# Designing a minibinder for a Dyadobacter ADF-H domain-containing protein

Target sequence: MKTSSTSPTADSITRIGKFLNAEGQVHAVLSYNGSKNYLLMKWIGYSTDSEIIVALESMKKWSQSQGKARKLRFHVHDTKEVEGSWAGAMDYICNDFFPECHQAGLSCNISIISPDFFSKMASVTLFNQHGATVPTVLVNTLREAESFIAERQAKEA

Starting binder sequence: NKVTKEELEALLEEARALSKNITEKHIEDARAIIALVPKDDPESKEILDEILDELNAKLKKKQ

Here is the predicted structure of the unmutated complex.
């Protein structure tokens, strides 16, 4: 029994999945941060609309099962390495993904903004305009996302 | 919550300053974004249409 692990310096991370594009390259990685209780999707390079939806279906299924059991309230999307636009998946995100994740307990989506103009245009223009059931917060870094989560969780305690 | 006018104007300035490699796919993506803006927000749509005009102008310059 290890009693000296009461102040860990590293988070408990579970790797849930990797998603490959048609060229066999990783375009998304899904993980769960158990120390801070959020689900993270990291997007890398270009993804087609169908590839985005496949990855998000996996995130949704985890959110509906393991996430619900853990009272998961936060998703984080790291889009810093994204190329191009995800606007083609927006109908799915707003009308299927967010409502179903919200039923499972999701209360806030956090997007780490891409420097890519088209991804930024989509983020600024579309999130929160359509009365989405899950509001989106835009941040610049993972640390900012984690600070937001910690603040919200402290208010619930 | 609506996107603010200030946020959209900042995007327009970025579009004007955008360095050059605009493709047809970029234009189609921008059009898809604009098509999702609610019709009851004509001010946002006007600024977004201006952004699309800037992007189209940059595409034409590559000819």
């Amino acid at each position: 029994m290890k009693t000296s692990s009461t102040s860990p310096t590293a988070d408990s991370i579970t790797r849930i999945g990797k998603f490959l594009n048609a060229e066999g390259q990783v375009h998304a990685v899904l993980s769960y941060n158990g120390s801070k209780n959020y689900l993270l999707m990291k997007w890398i390079g270009y993804s087609t609309d169908s590839e985005i939806i496949v990855a998000l279906e996996s995130m949704k299924k985890w959110s509906q099962s393991q996430g619900k059991a853990r009272k998961l309230r936060f998703h984080v999307h790291d889009t810093k390495e994204v190329e191009g636009s995800w606007a083609g998946a927006m109908d799915y995100i707003c009308n299927d993904f967010f409502p179903e994740c919200h039923q499972a307990g999701l209360s806030c989506n956090i997007s780490i903004i891409s420097p890519d103009f088209f991804s930024k245009m989509a983020s600024v223009t579309l999130f929160n305009q359509h009365g989405a059931t899950v509001p989106t917060v835009l941040v610049n870094t993972l640390r900012e996302a984690e600070s937001f989560i910690a603040e919200r969780q402290a208010k619930e305690a | 919550n609506k996107v603010t006018k200030e946020e959209l104007e900042a995007l327009l300035e970025e579009a004007r300053a955008l360095s050059k490699n605009i493709t047809e796919k970029h234009i189609e993506d921008a059009r898809a974004i604009i098509a999702l803006v609610p019709k009851d927000d004509p001010e946002s749509k006007e600024i977004l249409d201006e952004i699309l005009d800037e992007l189209n102008a940059k595409l034409k310059k590559k000819q």

All structures and binding effects described here come from computer prediction, not from laboratory measurement.

## Design 1: E14R+I51V

Q: The starting binder is the baseline. How do E14R+I51V change it?

A: Predicted binding is far weaker. Binder E14 forms a salt bridge with target K120, and binder I51 rests on target F117 and M121. Arginine reverses the charge and valine shortens the hydrophobic side chain. Either could hurt, but the new complex is too uncertain to show how.

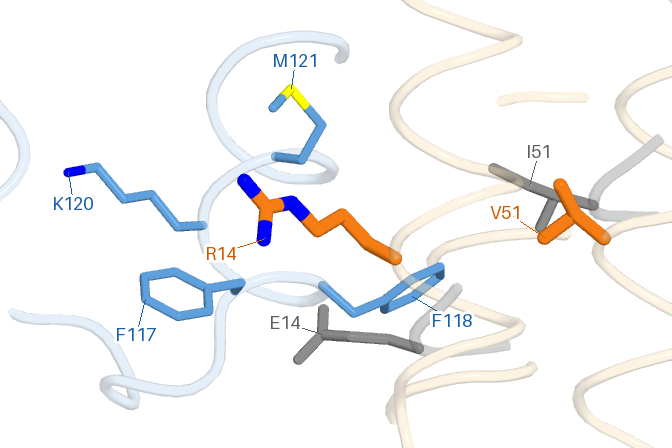
E14R+I51V near target F117, K120 and M121, with old side chains gray, new ones orange and target residues blue. In every panel, a dashed line is a polar contact in that particular model; some don't hold up in repeat predictions, and the text doesn't count them.

## Design 2: L48Q

Q: What does L48Q do in the binder's third helix?

A: The design is expected to be a weaker binder. Leucine grazes target M121 and T125, while glutamine only brushes T125. A flexible polar side chain probably suits this partly hydrophobic spot less well.

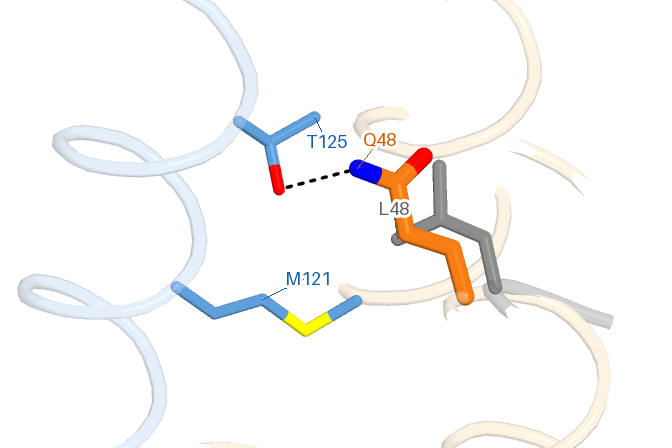
L48Q beside target M121 and T125.

## Design 3: L36W

Q: How does L36W fare in the second helix?

A: It is predicted to be neutral, so leucine stays. Tryptophan keeps leucine's contacts with target M90 and L126 and also reaches D91, without evident benefit.

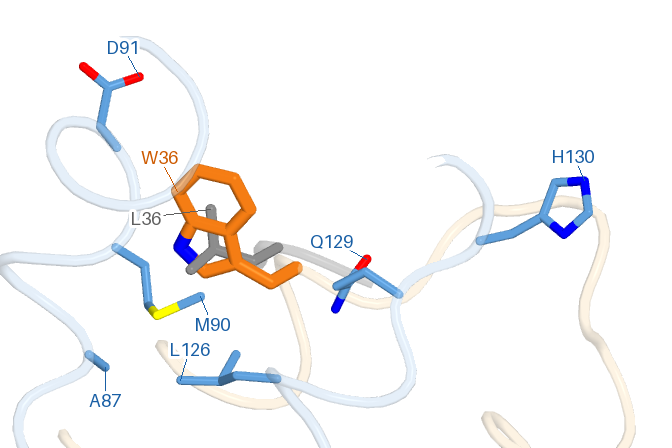
L36W near target M90, D91 and L126.

## Design 4: S44M+L48Y

Q: What follows from S44M+L48Y in the third helix?

A: Predicted binding is stronger, and this becomes the baseline. Serine has no lasting target contact, whereas methionine lies against target T125 and N128. Tyrosine goes beyond leucine's glancing touch, packing against target M121 and hydrogen bonding to its backbone and to T125. Unlike glutamine, it offers a broad ring along with its polar group. Binder N1 and D41 also gain contacts while A30 and L55 lose some, and neither swap can take sole credit.

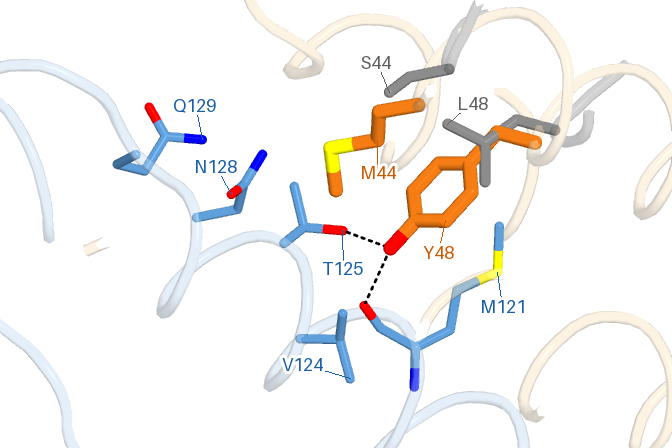
S44M+L48Y near target M121, T125 and N128.

## Design 5: N1Q+I34M

Q: How does the calculation judge N1Q+I34M?

A: It disfavors the pair. Binder N1 sits against target F127 and hydrogen bonds to the backbone of T136, but the longer glutamine merely skims N128, Q129 and H130. Methionine loosens isoleucine's contact with target M121, and binder D41 and M44 lose contacts too. Any of these losses could contribute.

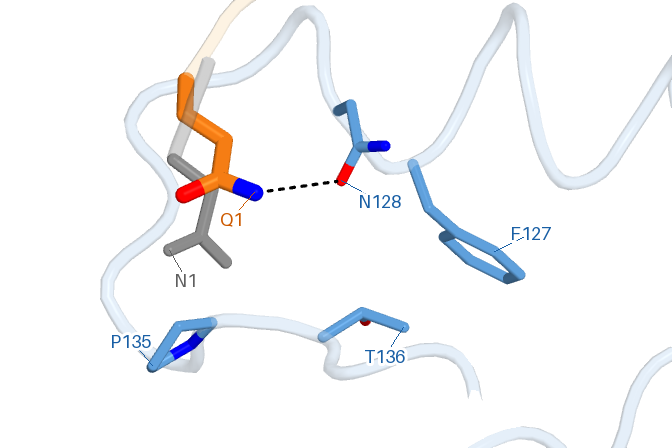
N1Q near target F127, N128 and T136.

## Design 6: H26D

Q: What happens with H26D in the second helix?

A: The swap is predicted to be tolerated, with no gain, and is not kept. Aspartate touches target F118 as histidine does, suggesting that no ring is needed here. A salt bridge from binder K20 to target D116 disappears at little apparent cost.

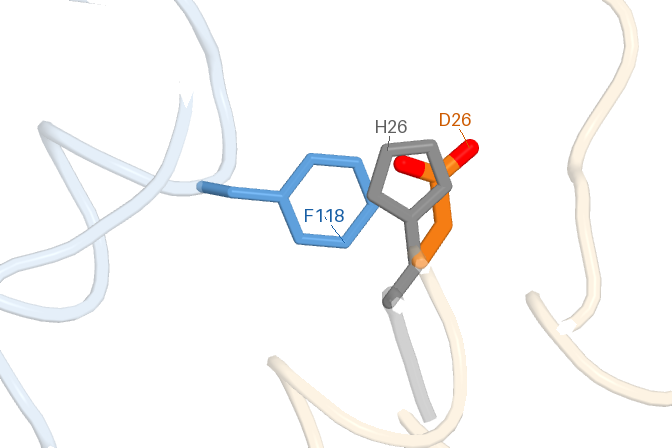
H26D beside target F118.

## Design 7: E14M+P38Q

Q: What is the effect of E14M+P38Q?

A: The pair is predicted to be severely damaging. Methionine cannot reproduce glutamate's salt bridge with target K120, and glutamine replaces a rigid loop proline that rests on target H130. Both are plausible causes, but no reliable binding arrangement emerges to separate them.

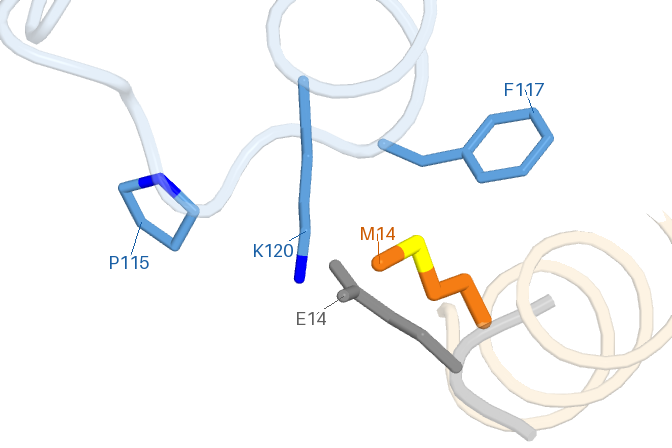
E14M near target F117 and K120.

## Design 8: L36W

Q: How does L36W fare alongside binder M44 and Y48?

A: Here it is predicted to be advantageous, and it joins the baseline. Leucine packs against target M90, while tryptophan spreads across M90, D91 and C94. Both form a backbone hydrogen bond to target Q129. The swaps in design 4 may have adjusted the fit so that the large ring now covers useful surface.

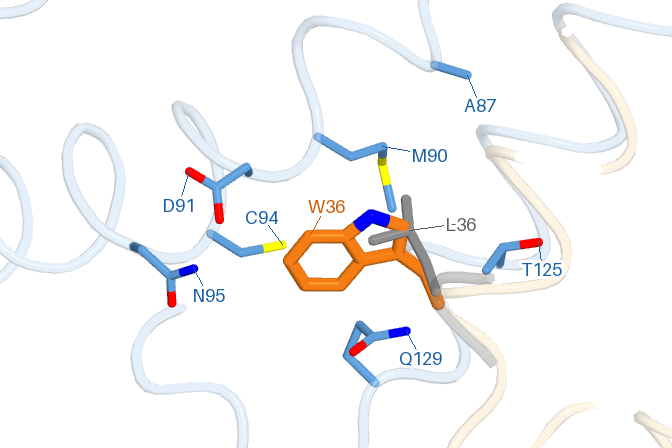
L36W near target M90, D91, C94 and Q129.

## Design 9: N1L+V3I

Q: What do N1L+V3I do at the binder's N-terminus?

A: They make predicted binding weaker. Leucine still touches target F127 but lacks asparagine's hydrogen bond to T136. Isoleucine retains target V124 while giving up valine's contacts with F127 and N128, including a backbone hydrogen bond. Extra hydrophobicity seems a poor trade for the original fit.

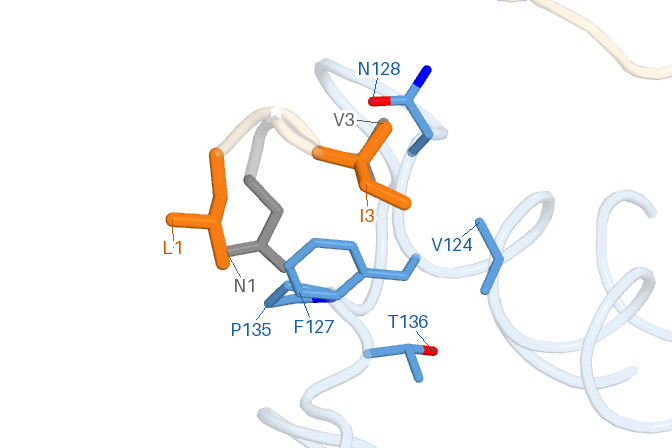
N1L+V3I near target V124, F127, N128 and T136.

## Design 10: L11E

Q: What results from L11E in the first helix?

A: A much weaker binder is expected. Leucine nestles against target F117, K120 and M121, but glutamate keeps only K120. Despite that nearby positive charge, the site appears to need hydrophobic packing. Binder V3 and E14 also lose contacts, and gains elsewhere do not compensate.

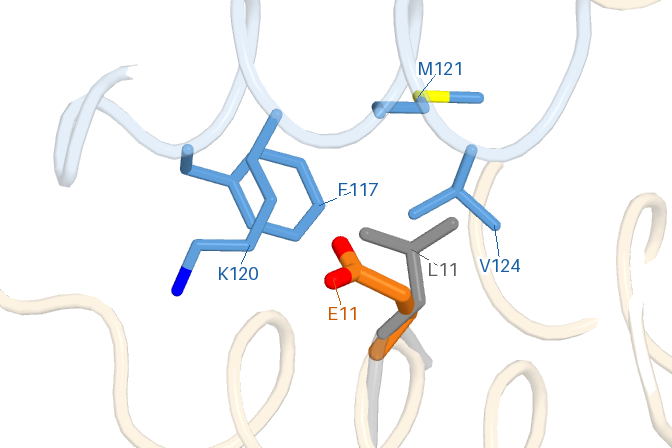
L11E near target F117, K120 and M121.

## Design 11: D29N

Q: How does D29N compare with the baseline?

A: It is predicted to be deleterious. Both side chains touch target S85, so the contacts do not explain the result. The lost negative charge may matter.

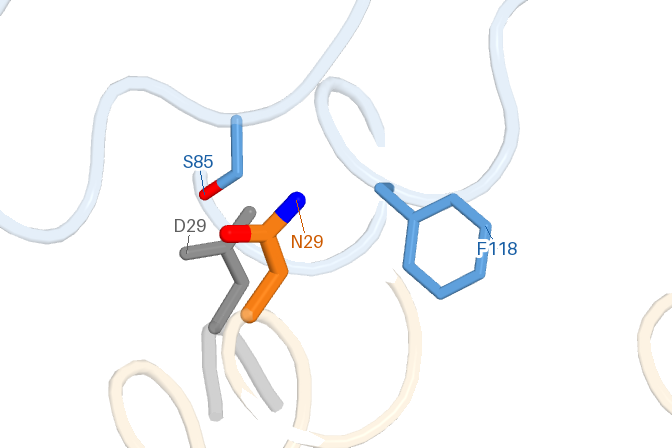
D29N near target S85 and F118.

## Design 12: H26N+A30L

Q: What comes of H26N+A30L?

A: Predicted binding is about the same, and the baseline stands. Asparagine preserves histidine's contact with target F118, and leucine presses on target M121, which alanine hardly reaches. Gains and losses elsewhere may cancel: binder W36 adds a hydrogen bond to target D91, for example, while binder L11 slips off target F117.

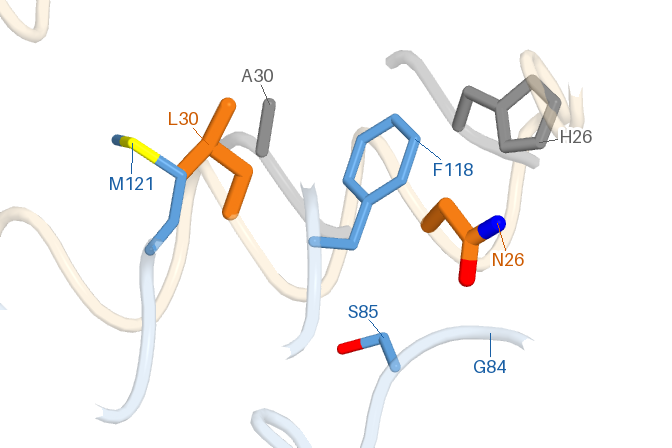
H26N+A30L near target F118 and M121.

## Design 13: P38F+D40I

Q: How do P38F+D40I affect the loop after the binder's second helix?

A: The calculation strongly disfavors them. Proline packs against target H130 and aspartate hydrogen bonds to it. Phenylalanine finds no stable partner, and isoleucine only grazes target Q129. Binder N1 and V3 also leave target F127, suggesting that the disturbance spreads beyond the loop.

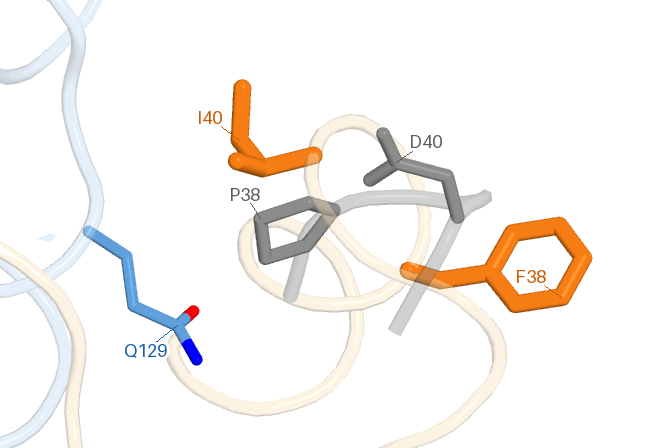
P38F+D40I near target Q129, with the old binder overlaid on the new pose.

## Design 14: L11S+P38M

Q: What is the outcome of L11S+P38M?

A: Predicted binding is much weaker, and the binder cannot be placed with confidence. Small, polar serine is unlikely to replace leucine against target F117 and M121, consistent with design 10. Methionine also removes the proline next to target H130, so the cause may be shared.

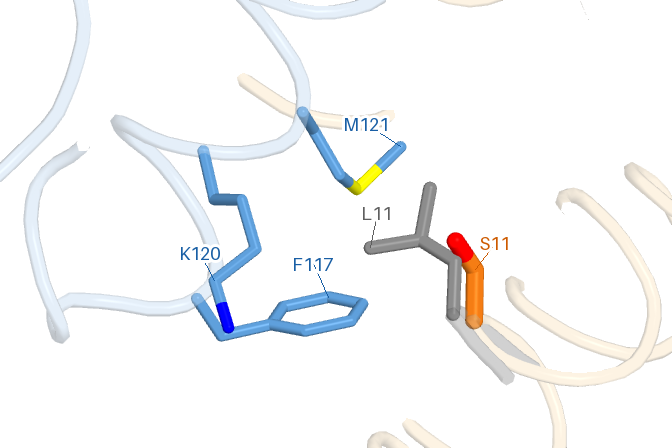
L11S near target F117, K120 and M121.

## Design 15: L18F

Q: What does L18F do in the loop after the first helix?

A: The swap is predicted to be neutral and is not carried forward. Leucine touches target F117, and phenylalanine reaches F118 as well, while binder K20 loses its salt bridge with target D116. Broader aromatic contact brings no net gain.

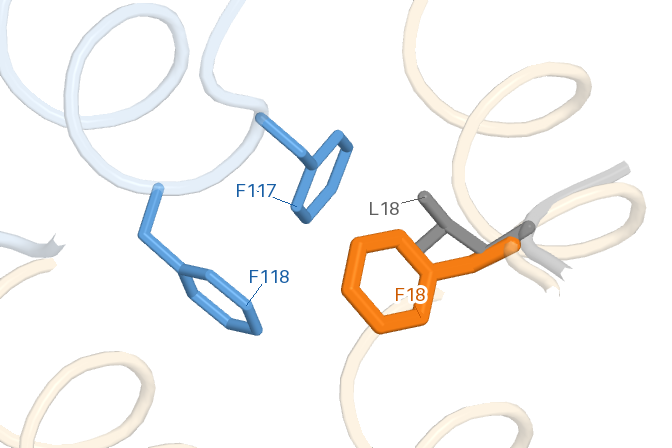
L18F beside target F117 and F118.

## Design 16: A32I

Q: How does A32I perform in the second helix?

A: It is predicted to be beneficial and enters the baseline. Alanine scarcely reaches target A87, whereas isoleucine packs against it, probably filling a gap. Binder D29 also gains a contact with target A87 and a hydrogen bond to target S85.

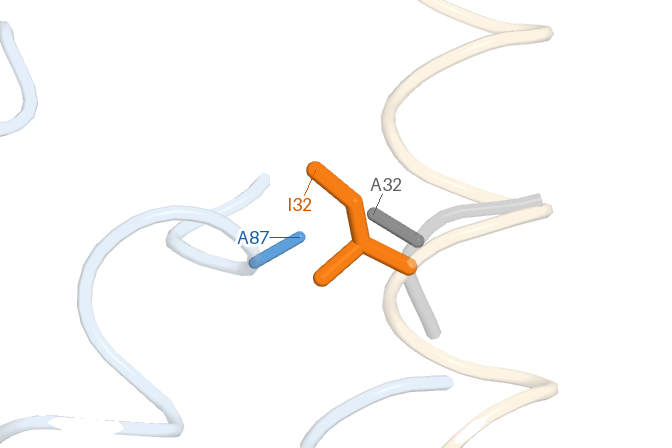
A32I beside target A87.

## Design 17: N1M+M44L

Q: What do N1M+M44L change?

A: The design is expected to be a weaker binder, so neither swap is kept. Methionine at position 1 keeps target F127 but loses the hydrogen bond to T136. Binder M44 spans target V124, T125 and N128, while the shorter, branched leucine reaches only N128. Binder P38 also moves from target H130 to Q129. The separate costs are unknown.

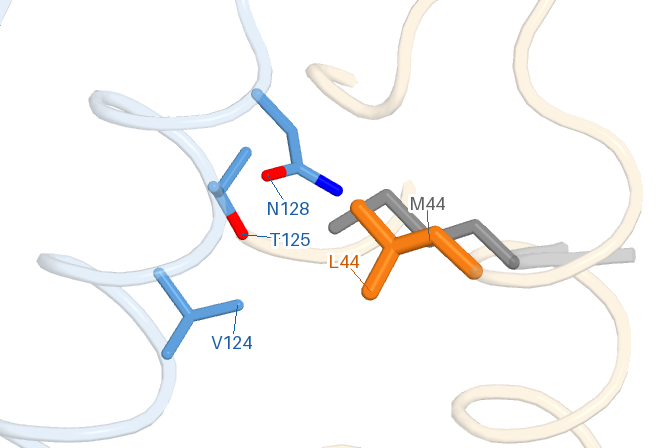
M44L near target V124, T125 and N128.

## The resulting binder

Design 16 is the best overall, carrying A32I+L36W+S44M+L48Y. Its predicted binding is far stronger than that of the starting binder, and its interface is modelled with confidence.

Final sequence: NKVTKEELEALLEEARALSKNITEKHIEDARIIIAWVPKDDPEMKEIYDEILDELNAKLKKKQ

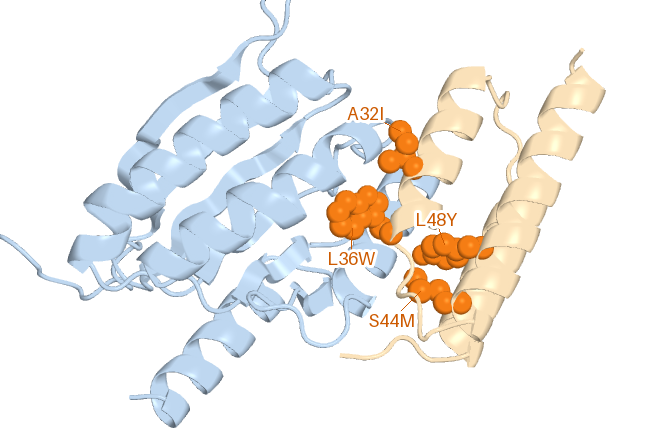
The final complex, with the target pale blue, the binder pale orange and side chains that differ from the start as orange spheres.

## What this target wants from a binder

The predictions favor hydrophobic coverage of target F117, F118 and M121, supplied by binder L11, A15, L18, I22, I33, I34, I51 and L55. Position 11 has the clearest need for a nonpolar side chain.

Around this core, they favor larger side chains that reach more surface: isoleucine at 32 against target A87, and tryptophan at 36 across target M90, D91 and C94. Tryptophan is advantageous only on the baseline containing binder M44 and Y48, a pair that supplies packing and hydrogen bonds along target M121 to N128. Bulk alone is not enough, as L18F shows, and position 26 accepts varied polar residues.

The predictions also favor keeping binder D29 beside target S85, E14 opposite target K120, N1 and V3 around target F127, and P38 and D40 beside target H130. Apart from D29, that evidence comes from paired swaps and is less certain for each residue. The changes to avoid are polar residues at 11, glutamine at 48, asparagine at 29, and swaps that give up the salt bridge at 14 or disturb the N-terminus or the loop around proline 38.